# Fitting a minibinder to holo-[acyl-carrier-protein] synthase

The surface this binder covers is made mostly of β-strands, where hydrophobic side chains mix with serines and threonines. It belongs to holo-[acyl-carrier-protein] synthase from Planctomycetia, and a 68-residue minibinder lays its first two helices against it.

Target sequence: MEIIGMGSEIIECLRIRRMIERHGEFFLLRVYTMDEIEDCQQRRQSTELFAARWAAKEAVYRSIGTPWRRGLAWTDVEIRYSSEGEPHVQLRGMAKELSERRGVQTIRLTTAFCRAYATATSLALGGGAKPSIPPSETD

Starting binder: SDADKALAPSVRLIGAFLRSEPNEEQIAEAIRALIRLGPRNEEARRTLRSIQGRDPSLDREIEAVLAQ

This is the structural model for those sequences.
């Protein structure tokens, strides 16, 4: 497996808390899947977990070729944790398409947080070949 | 510190990435990641010092982080 890309992000947990306080479910549903919301809200450190997922989504986008920008959905990158606490990434929609175009086969992700900050780092791994659309006869 | 704990897994993963013989674009990505982490993590700053010069277009940003 070849490393195709890498991304990292840090965010203040306070910024996430303020967004939740100001916008509530409108913010949460824009950024997180229902499964992510349920998982974070079941835990004592819910704000820090939301922040870690936000950092992870940005890190993943960077690792597959671009930071988040308009036209990309935050919910197209879903972060799930194993019973041992290991994060895993599921891609959908445009995020999945971008990853496939770059030849990404798997994503290695790490996340962590404390009271003040959350971080994530993503490695996009694959065969290194650029995915392509079949050549067209026309320009 | 709590910030050190939050940043340590990311800094360790970037270090492993740097040891995997990255190309020039990948080195630039690692430097940009370390610049984001450096204000709050000594190992990230140490790593930045060790790779300064590898991408001259980023050296001023590295210097700014290290001057803090």
């Amino acid at each position: 497996m070849e490393i195709i890309g890498m991304g990292s992000e840090i965010i203040e947990c306070l910024r996430i808390r303020r967004m939740i306080e100001r916008h509530g479910e409108f913010f949460l549903l824009r950024v997180y899947t229902m499964d992510e919301i349920e998982d974070c809200q079941q835990r004592r450190q819910s704000t820090e977990l939301f922040a870690a997922r936000w950092a992870a989504k940005e890190a993943v986008y960077r690792s597959i070729g671009t930071p988040w920008r308009r036209g990309l959905a935050w919910t197209d990158v879903e972060i799930r944790y194993s019973s041992e606490g290991e994060p895993h990434v599921q891609l959908r929609g445009m995020a999945k398409e971008l990853s496939e175009r770059r030849g990404v086969q798997t994503i290695r992700l790490t996340t962590a947080f404390c009271r003040a900050y959350a971080t994530a780092t993503s490695l996009a791994l694959g065969g290194g070949a650029k995915p392509s659309i079949p050549p067209s006869e026309t320009d | 510190s709590d910030a050190d704990k939050a940043l340590a897994p990311s800094v360790r993963l970037i270090g492993a990435f740097l040891r995997s013989e990255p190309n020039e674009e990948q080195i630039a990505e690692a430097i940009r990641a370390l610049i984001r982490l450096g204000p709050r993590n000594e190992e990230a700053r140490r790593t930045l010092r060790s790779i300064q010069g590898r991408d001259p277009s980023l050296d001023r940003e590295i210097e700014a982080v290290l001057a803090q």

The binder's first helix runs from the target's Cys114 and Tyr117, past Thr121, to Ile3 and Leu123. The second returns by way of target Met6, Ser8 and Ile10.

Each variant is built on the best design so far, the incumbent, and compared with it. Changes are always to the binder. All structures and shifts in binding described here are computer predictions rather than experimental observations.

## 1. Ala6Val/Arg40Phe

Q: Binder Ala6, in the first helix, rests against target Phe113 and Cys114 and makes a backbone hydrogen bond to Thr119. Binder Arg40, in a loop, hydrogen-bonds to target Tyr117. What does Ala6Val/Arg40Phe do?

A: It is predicted to weaken binding. Val6 adds target Ala112 and Phe40 meets Ile10 and Tyr117, but both hydrogen bonds disappear, and binder Phe17 leaves target Leu123. The added hydrophobic contact may not repay those losses.

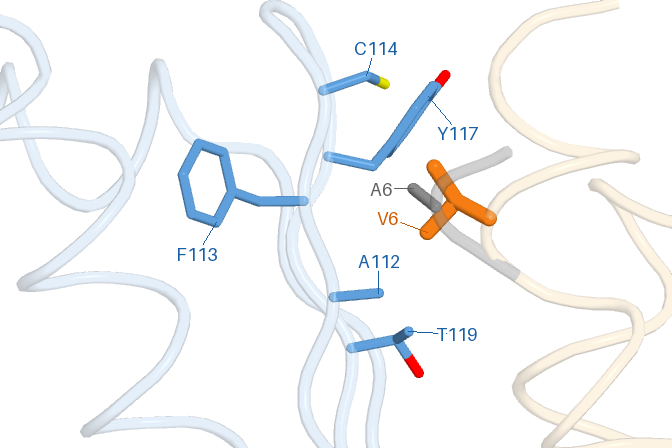
Ala6Val, with the old side chain in gray, the new one in orange, and target residues including Phe113, Cys114 and Thr119 in blue. In every panel, a dashed line is a polar contact in that particular model; the text goes by what most predictions agree on, which may be fewer bonds.

## 2. Ala6Phe

Q: Ala6Phe puts an aromatic ring where alanine meets target Phe113 and Cys114. How does it fare?

A: The variant is a poorer predicted binder. Its placement on the target is uncertain, so the new contacts are unknown. The helix may lie too close here to accommodate a ring comfortably.

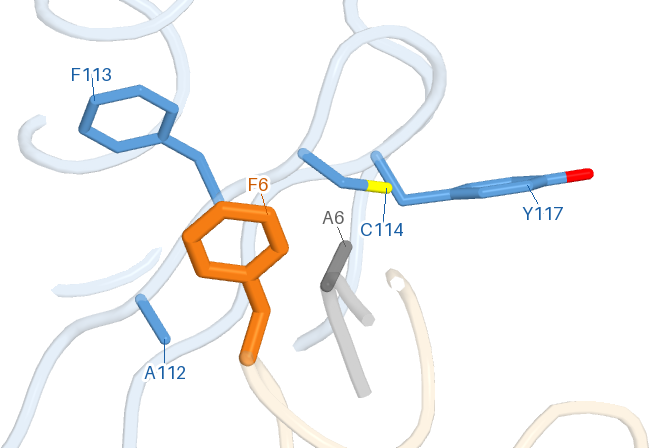
Ala6Phe beside target Ala112, Phe113, Cys114 and Tyr117.

## 3. Phe17Trp

Q: Farther along the first helix, binder Phe17 covers a hydrophobic patch of target Ile3, Met6 and Leu123. What comes of enlarging it with Phe17Trp?

A: The modelled interaction gets much weaker, and no reliable arrangement of the complex emerges. Tryptophan's double ring is plausibly too bulky for this spot.

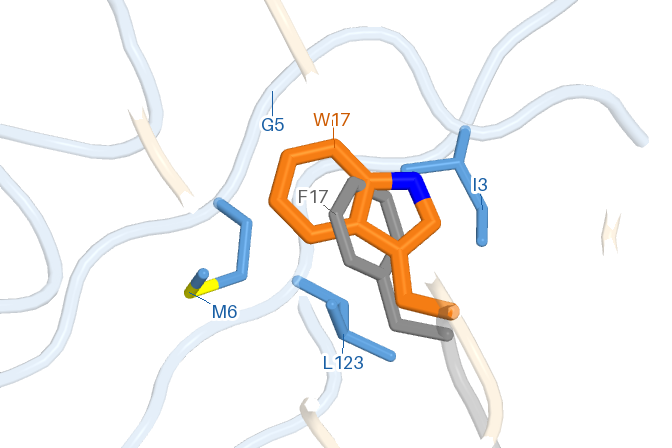
Phe17Trp with target Ile3, Met6 and Leu123.

## 4. Ala6Trp/Phe17Ala

Q: Ala6Trp/Phe17Ala adds bulk beside target Phe113 and Cys114 while removing it from the Ile3, Met6 and Leu123 patch. How does the trade work out?

A: This variant is predicted to bind more weakly. Trp6 additionally reaches target Ala112 and Tyr117 but loses the backbone hydrogen bond, while Ala17 no longer reaches Ile3. Binder Asp2 and Leu7 also part from target Cys114 and Ile10, respectively, suggesting that the helix is nudged out of place.

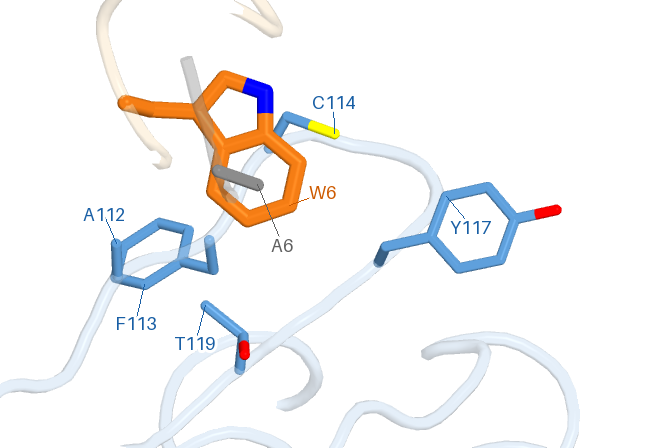
Ala6Trp among target Ala112, Phe113, Cys114, Tyr117 and Thr119.

## 5. Arg36Trp/Arg40Val

Q: Binder Arg36, in the second helix, hydrogen-bonds to the backbone of target Ser8 and touches the similarly charged Arg62. Binder Arg40 bonds to target Tyr117. What if Arg36Trp/Arg40Val makes both hydrophobic?

A: The pair is predicted to weaken binding sharply, leaving the binder's position unresolved. Losing the arginines' hydrogen bonds could be responsible, though their shares cannot be separated.

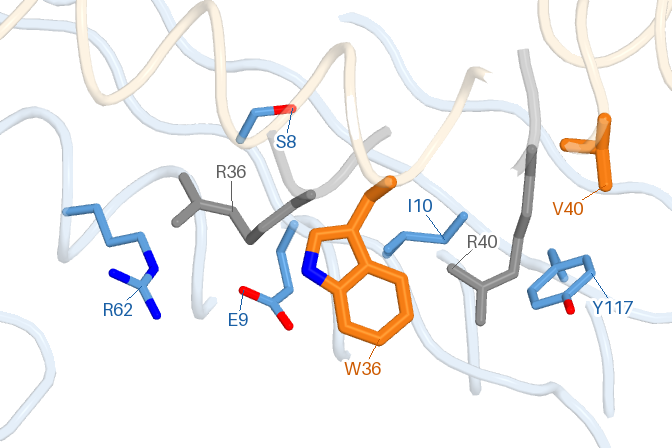
Arg36Trp/Arg40Val near target Ser8, Arg62 and Tyr117.

## 6. Arg36Asn

Q: Arg36Asn keeps a polar group at the position that bonds to target Ser8, while removing the positive charge beside target Arg62. What is the net effect?

A: Predicted binding weakens, with no dependable picture of the contacts. Asparagine may be too short to reach the Ser8 backbone, a loss that could outweigh any relief from repulsion.

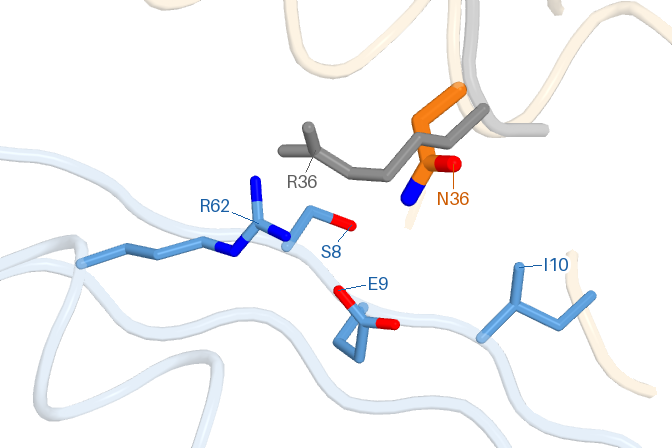
Arg36Asn with target Ser8, Glu9, Ile10 and Arg62.

## 7. Ser10Asp

Q: Binder Ser10, midway along the first helix, hydrogen-bonds to target Thr121. How does Ser10Asp compare?

A: It is a far poorer predicted binder and cannot be placed with confidence. A likely cost is burying a negative charge in the middle of the interface, with a side chain that cannot donate a hydrogen bond as serine does.

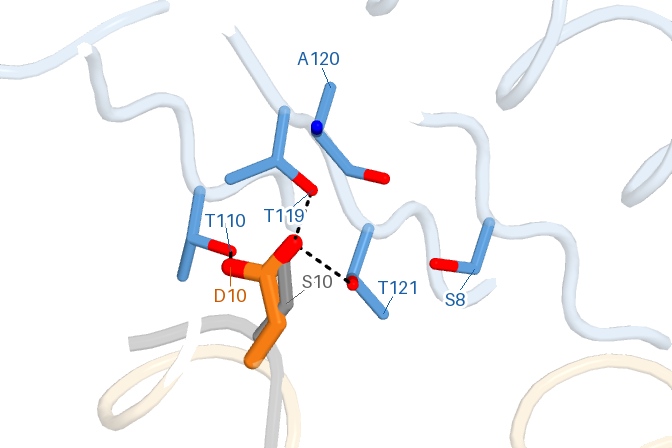
Ser10Asp facing target Thr110, Thr119 and Thr121.

## 8. Leu37Ala/Arg40Tyr

Q: Binder Leu37, in the second helix, leans on target Ile10, while binder Arg40 engages Tyr117. Where does Leu37Ala/Arg40Tyr lead?

A: The modelled interaction gets weaker, and its geometry is unclear. Alanine gives up hydrophobic surface and tyrosine may not reproduce arginine's hydrogen bond, so either change could contribute.

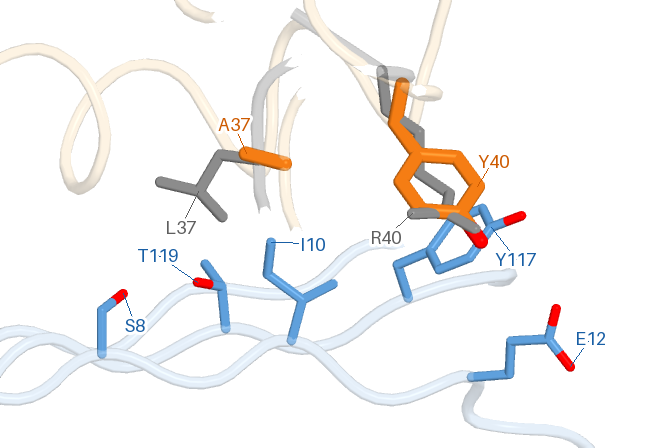
Leu37Ala/Arg40Tyr near target Ser8, Ile10, Tyr117 and Thr119.

## 9. Ser10Val

Q: Ser10Val replaces the serine that bonds to target Thr121 with a small hydrophobic residue. What happens?

A: This change is predicted to weaken binding greatly, and it yields no trustworthy bound structure. Since aspartate fares similarly, charge alone cannot explain this position. Serine's small size and hydroxyl probably suit the threonine-rich surface.

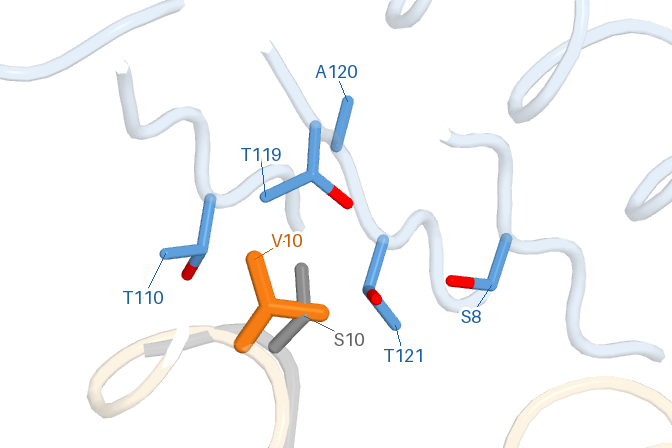
Ser10Val opposite target Thr110, Thr119 and Thr121.

## 10. Ser20Gly/Gln26Asp

Q: Binder Ser20, ending the first helix, grazes target Ile3. Gln26, in the binder's second helix, hydrogen-bonds to that residue's backbone. What follows from Ser20Gly/Gln26Asp?

A: The result is a poorer predicted binder whose contacts remain undetermined. Aspartate lacks glutamine's reach and hydrogen-bond donor, and glycine may loosen the helix end, but neither effect is isolated.

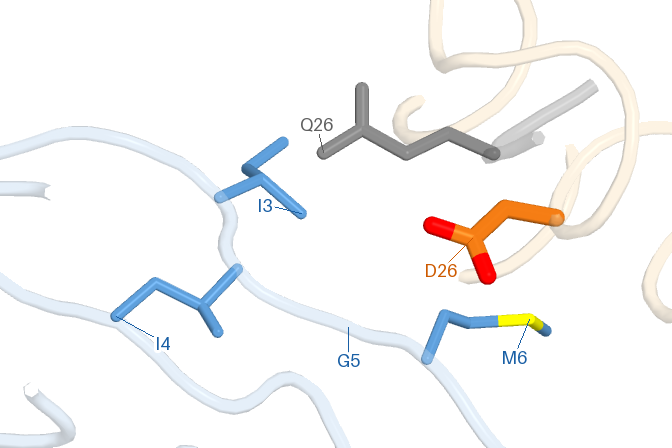
Gln26Asp alongside target Ile3, Ile4, Gly5 and Met6.

## 11. Pro9Tyr

Q: Binder Pro9 sits within the first helix, against target Thr110 and Ala112. What does Pro9Tyr do there?

A: The variant is predicted to bind more weakly, without a well-defined docking position. Proline is often awkward in helices, but its compact ring may fit this close approach better than tyrosine.

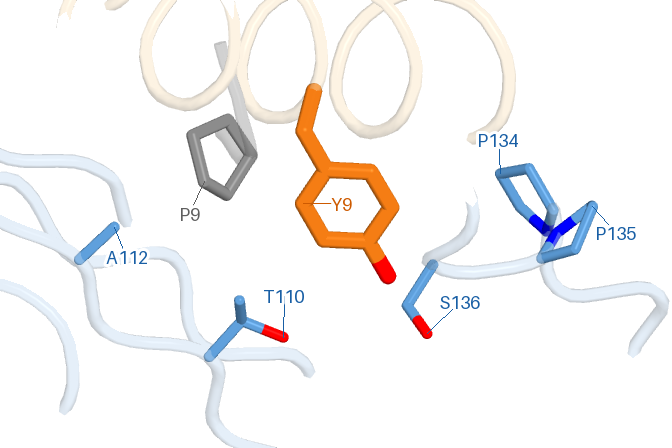
Pro9Tyr with target Thr110, Ala112, Pro134, Pro135 and Ser136.

## 12. Ala16Glu

Q: Binder Ala16, in the first helix, has no lasting contact with the target. Does Ala16Glu make a difference?

A: It is predicted to strengthen binding. Glu16 forms a salt bridge with target Arg108, so the longer, negative side chain probably helps by reaching a partner that alanine cannot. This variant replaces the starting design as the incumbent.

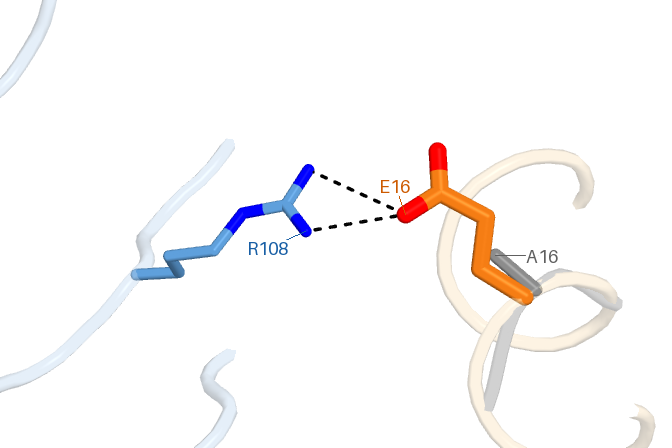
Ala16Glu and target Arg108.

## 13. Val11Ala

Q: Val11, in the same binder helix, also makes no persistent target contact. What is the effect of Val11Ala?

A: The modelled interaction becomes far weaker. Ala11 still stays clear of the target, but binder Ala6 loses its backbone bond to target Thr119, binder Ser10 gains a bond to that threonine, and binder Pro9 leaves target Thr110. Valine may support the binder's own fold and so position the helix indirectly.

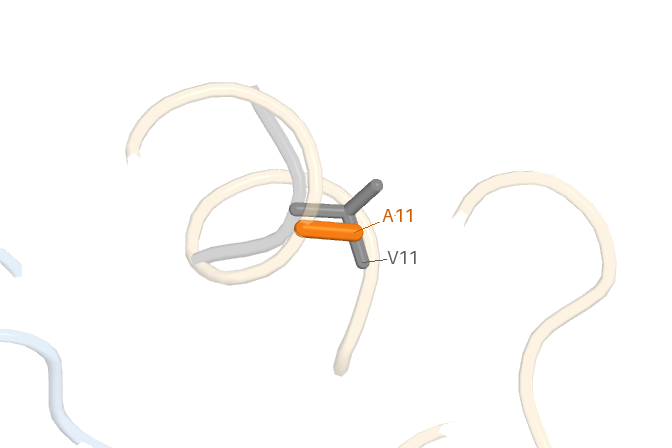
Val11Ala, with no target residue near enough to draw.

## 14. Phe17Val/Ala30Gly

Q: Binder Phe17 contacts target Ile3, Met6 and Leu123, while Ala30, in the binder's second helix, just brushes Met6. What if Phe17Val/Ala30Gly shrinks both?

A: The variant is predicted to bind more tightly, and both changes join the incumbent. Val17 and Gly30 keep the same partners. Elsewhere, binder Ser10 bonds to the backbone of target Thr121, and binder Gln26 and Arg36 settle against Ile3 and Glu9, respectively. Binder Leu7 eases away from target Ile10 and Thr119, and binder Arg40 loses its bond to Tyr117. Together, the smaller residues may let the helices reseat.

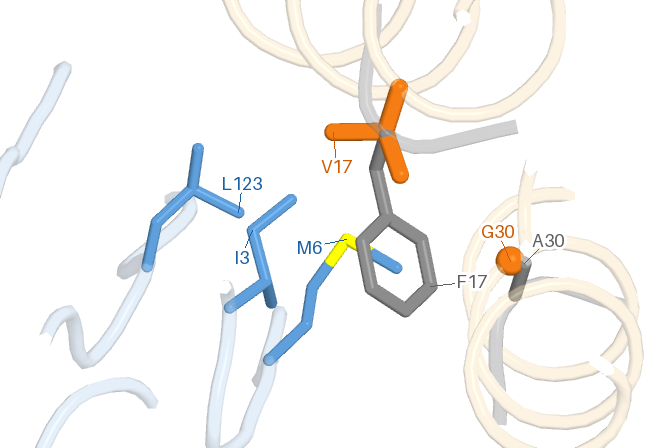
Phe17Val/Ala30Gly by target Ile3, Met6 and Leu123.

## 15. Ala33Gly

Q: In the incumbent's second helix, Ala33 makes only glancing contact with target Ser8. How does removing its methyl group with Ala33Gly play out?

A: It gives a better predicted binder and the new incumbent. Gly33 still only skims Ser8, so the contacts do not explain the gain. A closer approach of the helix is one possibility.

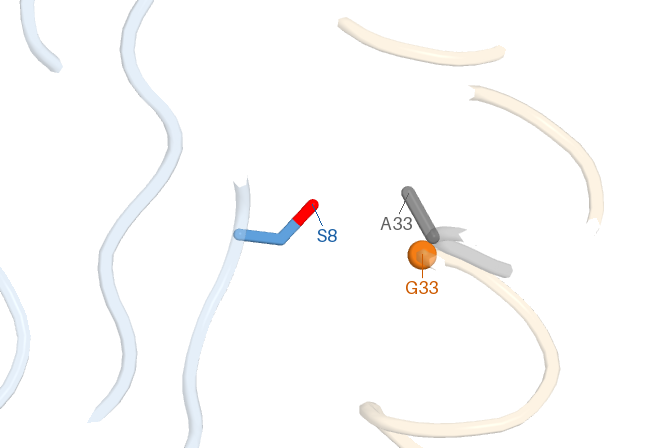
Ala33Gly next to target Ser8.

## 16. Leu7Val/Gln26Val

Q: Binder Leu7, in the first helix, now lightly brushes target Ile10 and Thr119, and binder Gln26 lies against Ile3. What does Leu7Val/Gln26Val bring?

A: The modelled interaction gets stronger, and both changes carry forward. Val7 remains a marginal contact, while Val26 meets target Ile3 and Met6. Binder Glu21 also reaches Ile3, although binder Pro9 leaves Thr110 and Glu16 loses its salt bridge to target Arg108. Better coverage of the hydrophobic patch may outweigh those losses, but neither change is tested alone.

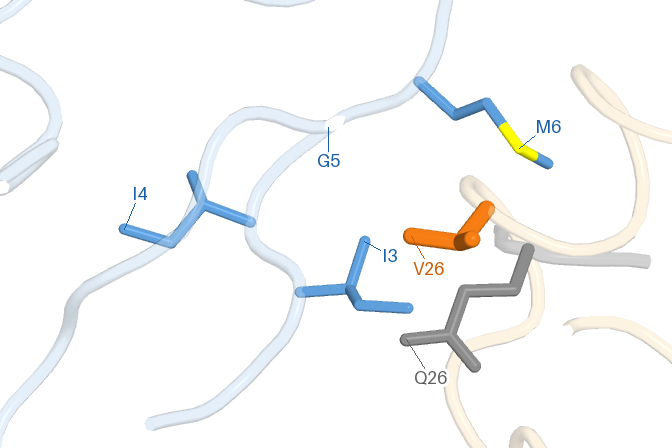
Gln26Val with target Ile3, Ile4, Gly5 and Met6.

## 17. Ser10Asp/Gly30Phe

Q: Binder Ser10 still bonds to target Thr121, and binder Gly30 grazes Met6. How does the incumbent respond to Ser10Asp/Gly30Phe?

A: It is predicted to bind much more weakly, in no clearly defined orientation. The earlier Ser10Asp result suggests that aspartate could suffice to explain this, though Phe30 might also crowd the interface.

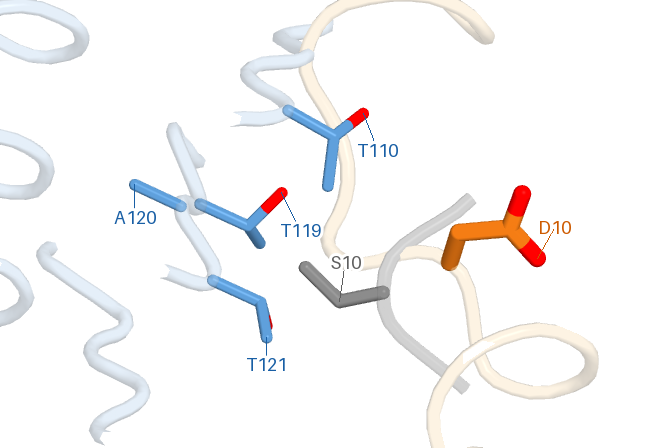
Ser10Asp, with the variant superimposed on the earlier design's pose, near target Thr110, Thr119 and Thr121.

## 18. Ala6Tyr

Q: Binder Ala6 retains its contacts with target Phe113 and Cys114 and its backbone bond to Thr119. What does Ala6Tyr do in this setting?

A: It is predicted to weaken binding. Tyr6 keeps those interactions and adds target Ile10 and Tyr117, but binder Ala3 loses Tyr117 and binder Glu29 loses Met6. The ring seems to gain local contacts at the expense of the overall fit.

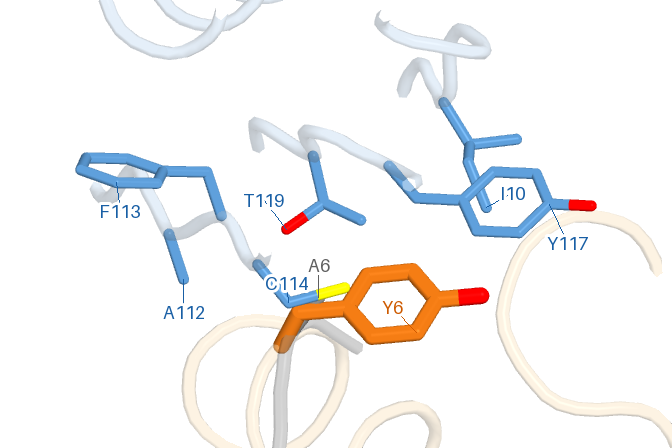
Ala6Tyr amid target Ile10, Phe113, Cys114, Tyr117 and Thr119.

## 19. Pro9Ile/Val17Met

Q: Binder Pro9 touches target Ala112, and binder Val17 covers Ile3, Met6 and Leu123. What results from Pro9Ile/Val17Met?

A: This is a much poorer predicted binder. Ile9 makes no stable target contact, and Met17 misses Leu123. Binder Glu21 and Val26 also lose target Ile3 and Met6, respectively. The larger side chains may disturb the seating of both helices, though either change could dominate.

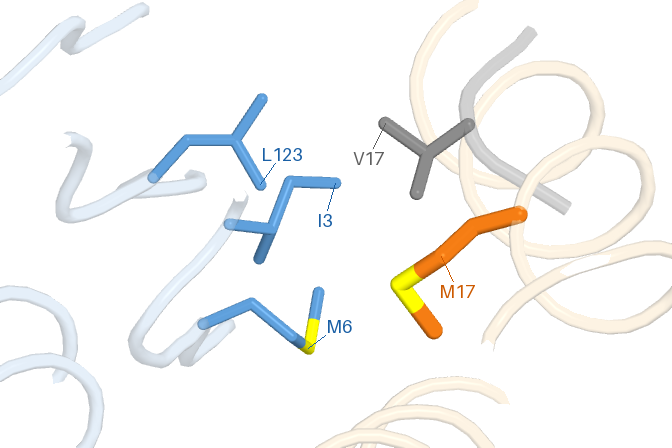
Val17Met against target Ile3, Met6 and Leu123.

## What this target wants from a binder

The best design is variant 16, carrying Leu7Val/Ala16Glu/Phe17Val/Gln26Val/Ala30Gly/Ala33Gly. It is predicted to bind far more tightly than the starting design, and its interface is modelled with confidence.

Final binder: SDADKAVAPSVRLIGEVLRSEPNEEVIAEGIRGLIRLGPRNEEARRTLRSIQGRDPSLDREIEAVLAQ

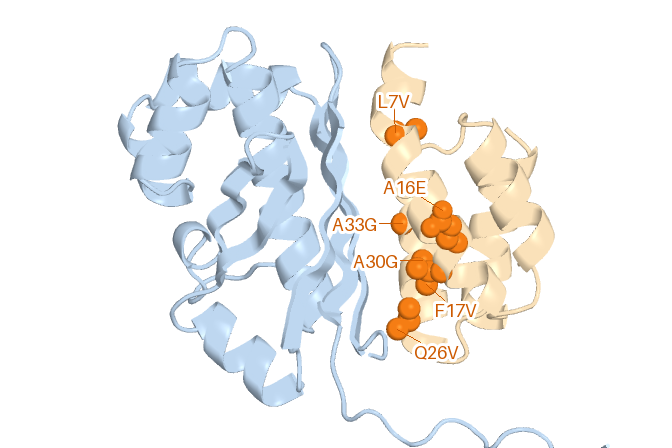
The whole final complex, with the target in pale blue, the binder in pale orange, and side chains that differ from the start as orange spheres.

The predictions favor compact side chains against these strands. In the binder's first helix, Ala6 fits against target Phe113 and Cys114 and bonds through its backbone to Thr119. Binder Pro9 meets target Ala112, and Ser10 offers a small, neutral hydroxyl to target Thr121. Binder Leu13, never varied, covers target Thr121 and Leu123, while the binder's Val11 appears to give indirect support.

Around the target's Ile3, Met6 and Leu123 patch, they favor valines at binder positions 17 and 26 and glycine at 30, although each arrives as part of a pair. Glycine at 33 helps as a single change. So does glutamate at 16, though its salt bridge is absent from the final model. Binder Arg36 is worth keeping, probably for its reach to the backbone of target Ser8, and neighboring Leu37 supplies hydrophobic contact with target Ser8 and Thr119.

The predictions argue against aromatic rings at binder positions 6 and 9, tryptophan at 17, aspartate or valine at 10, and trimming Val11. On this surface, a larger side chain can touch more of the target and still give a poorer predicted binder.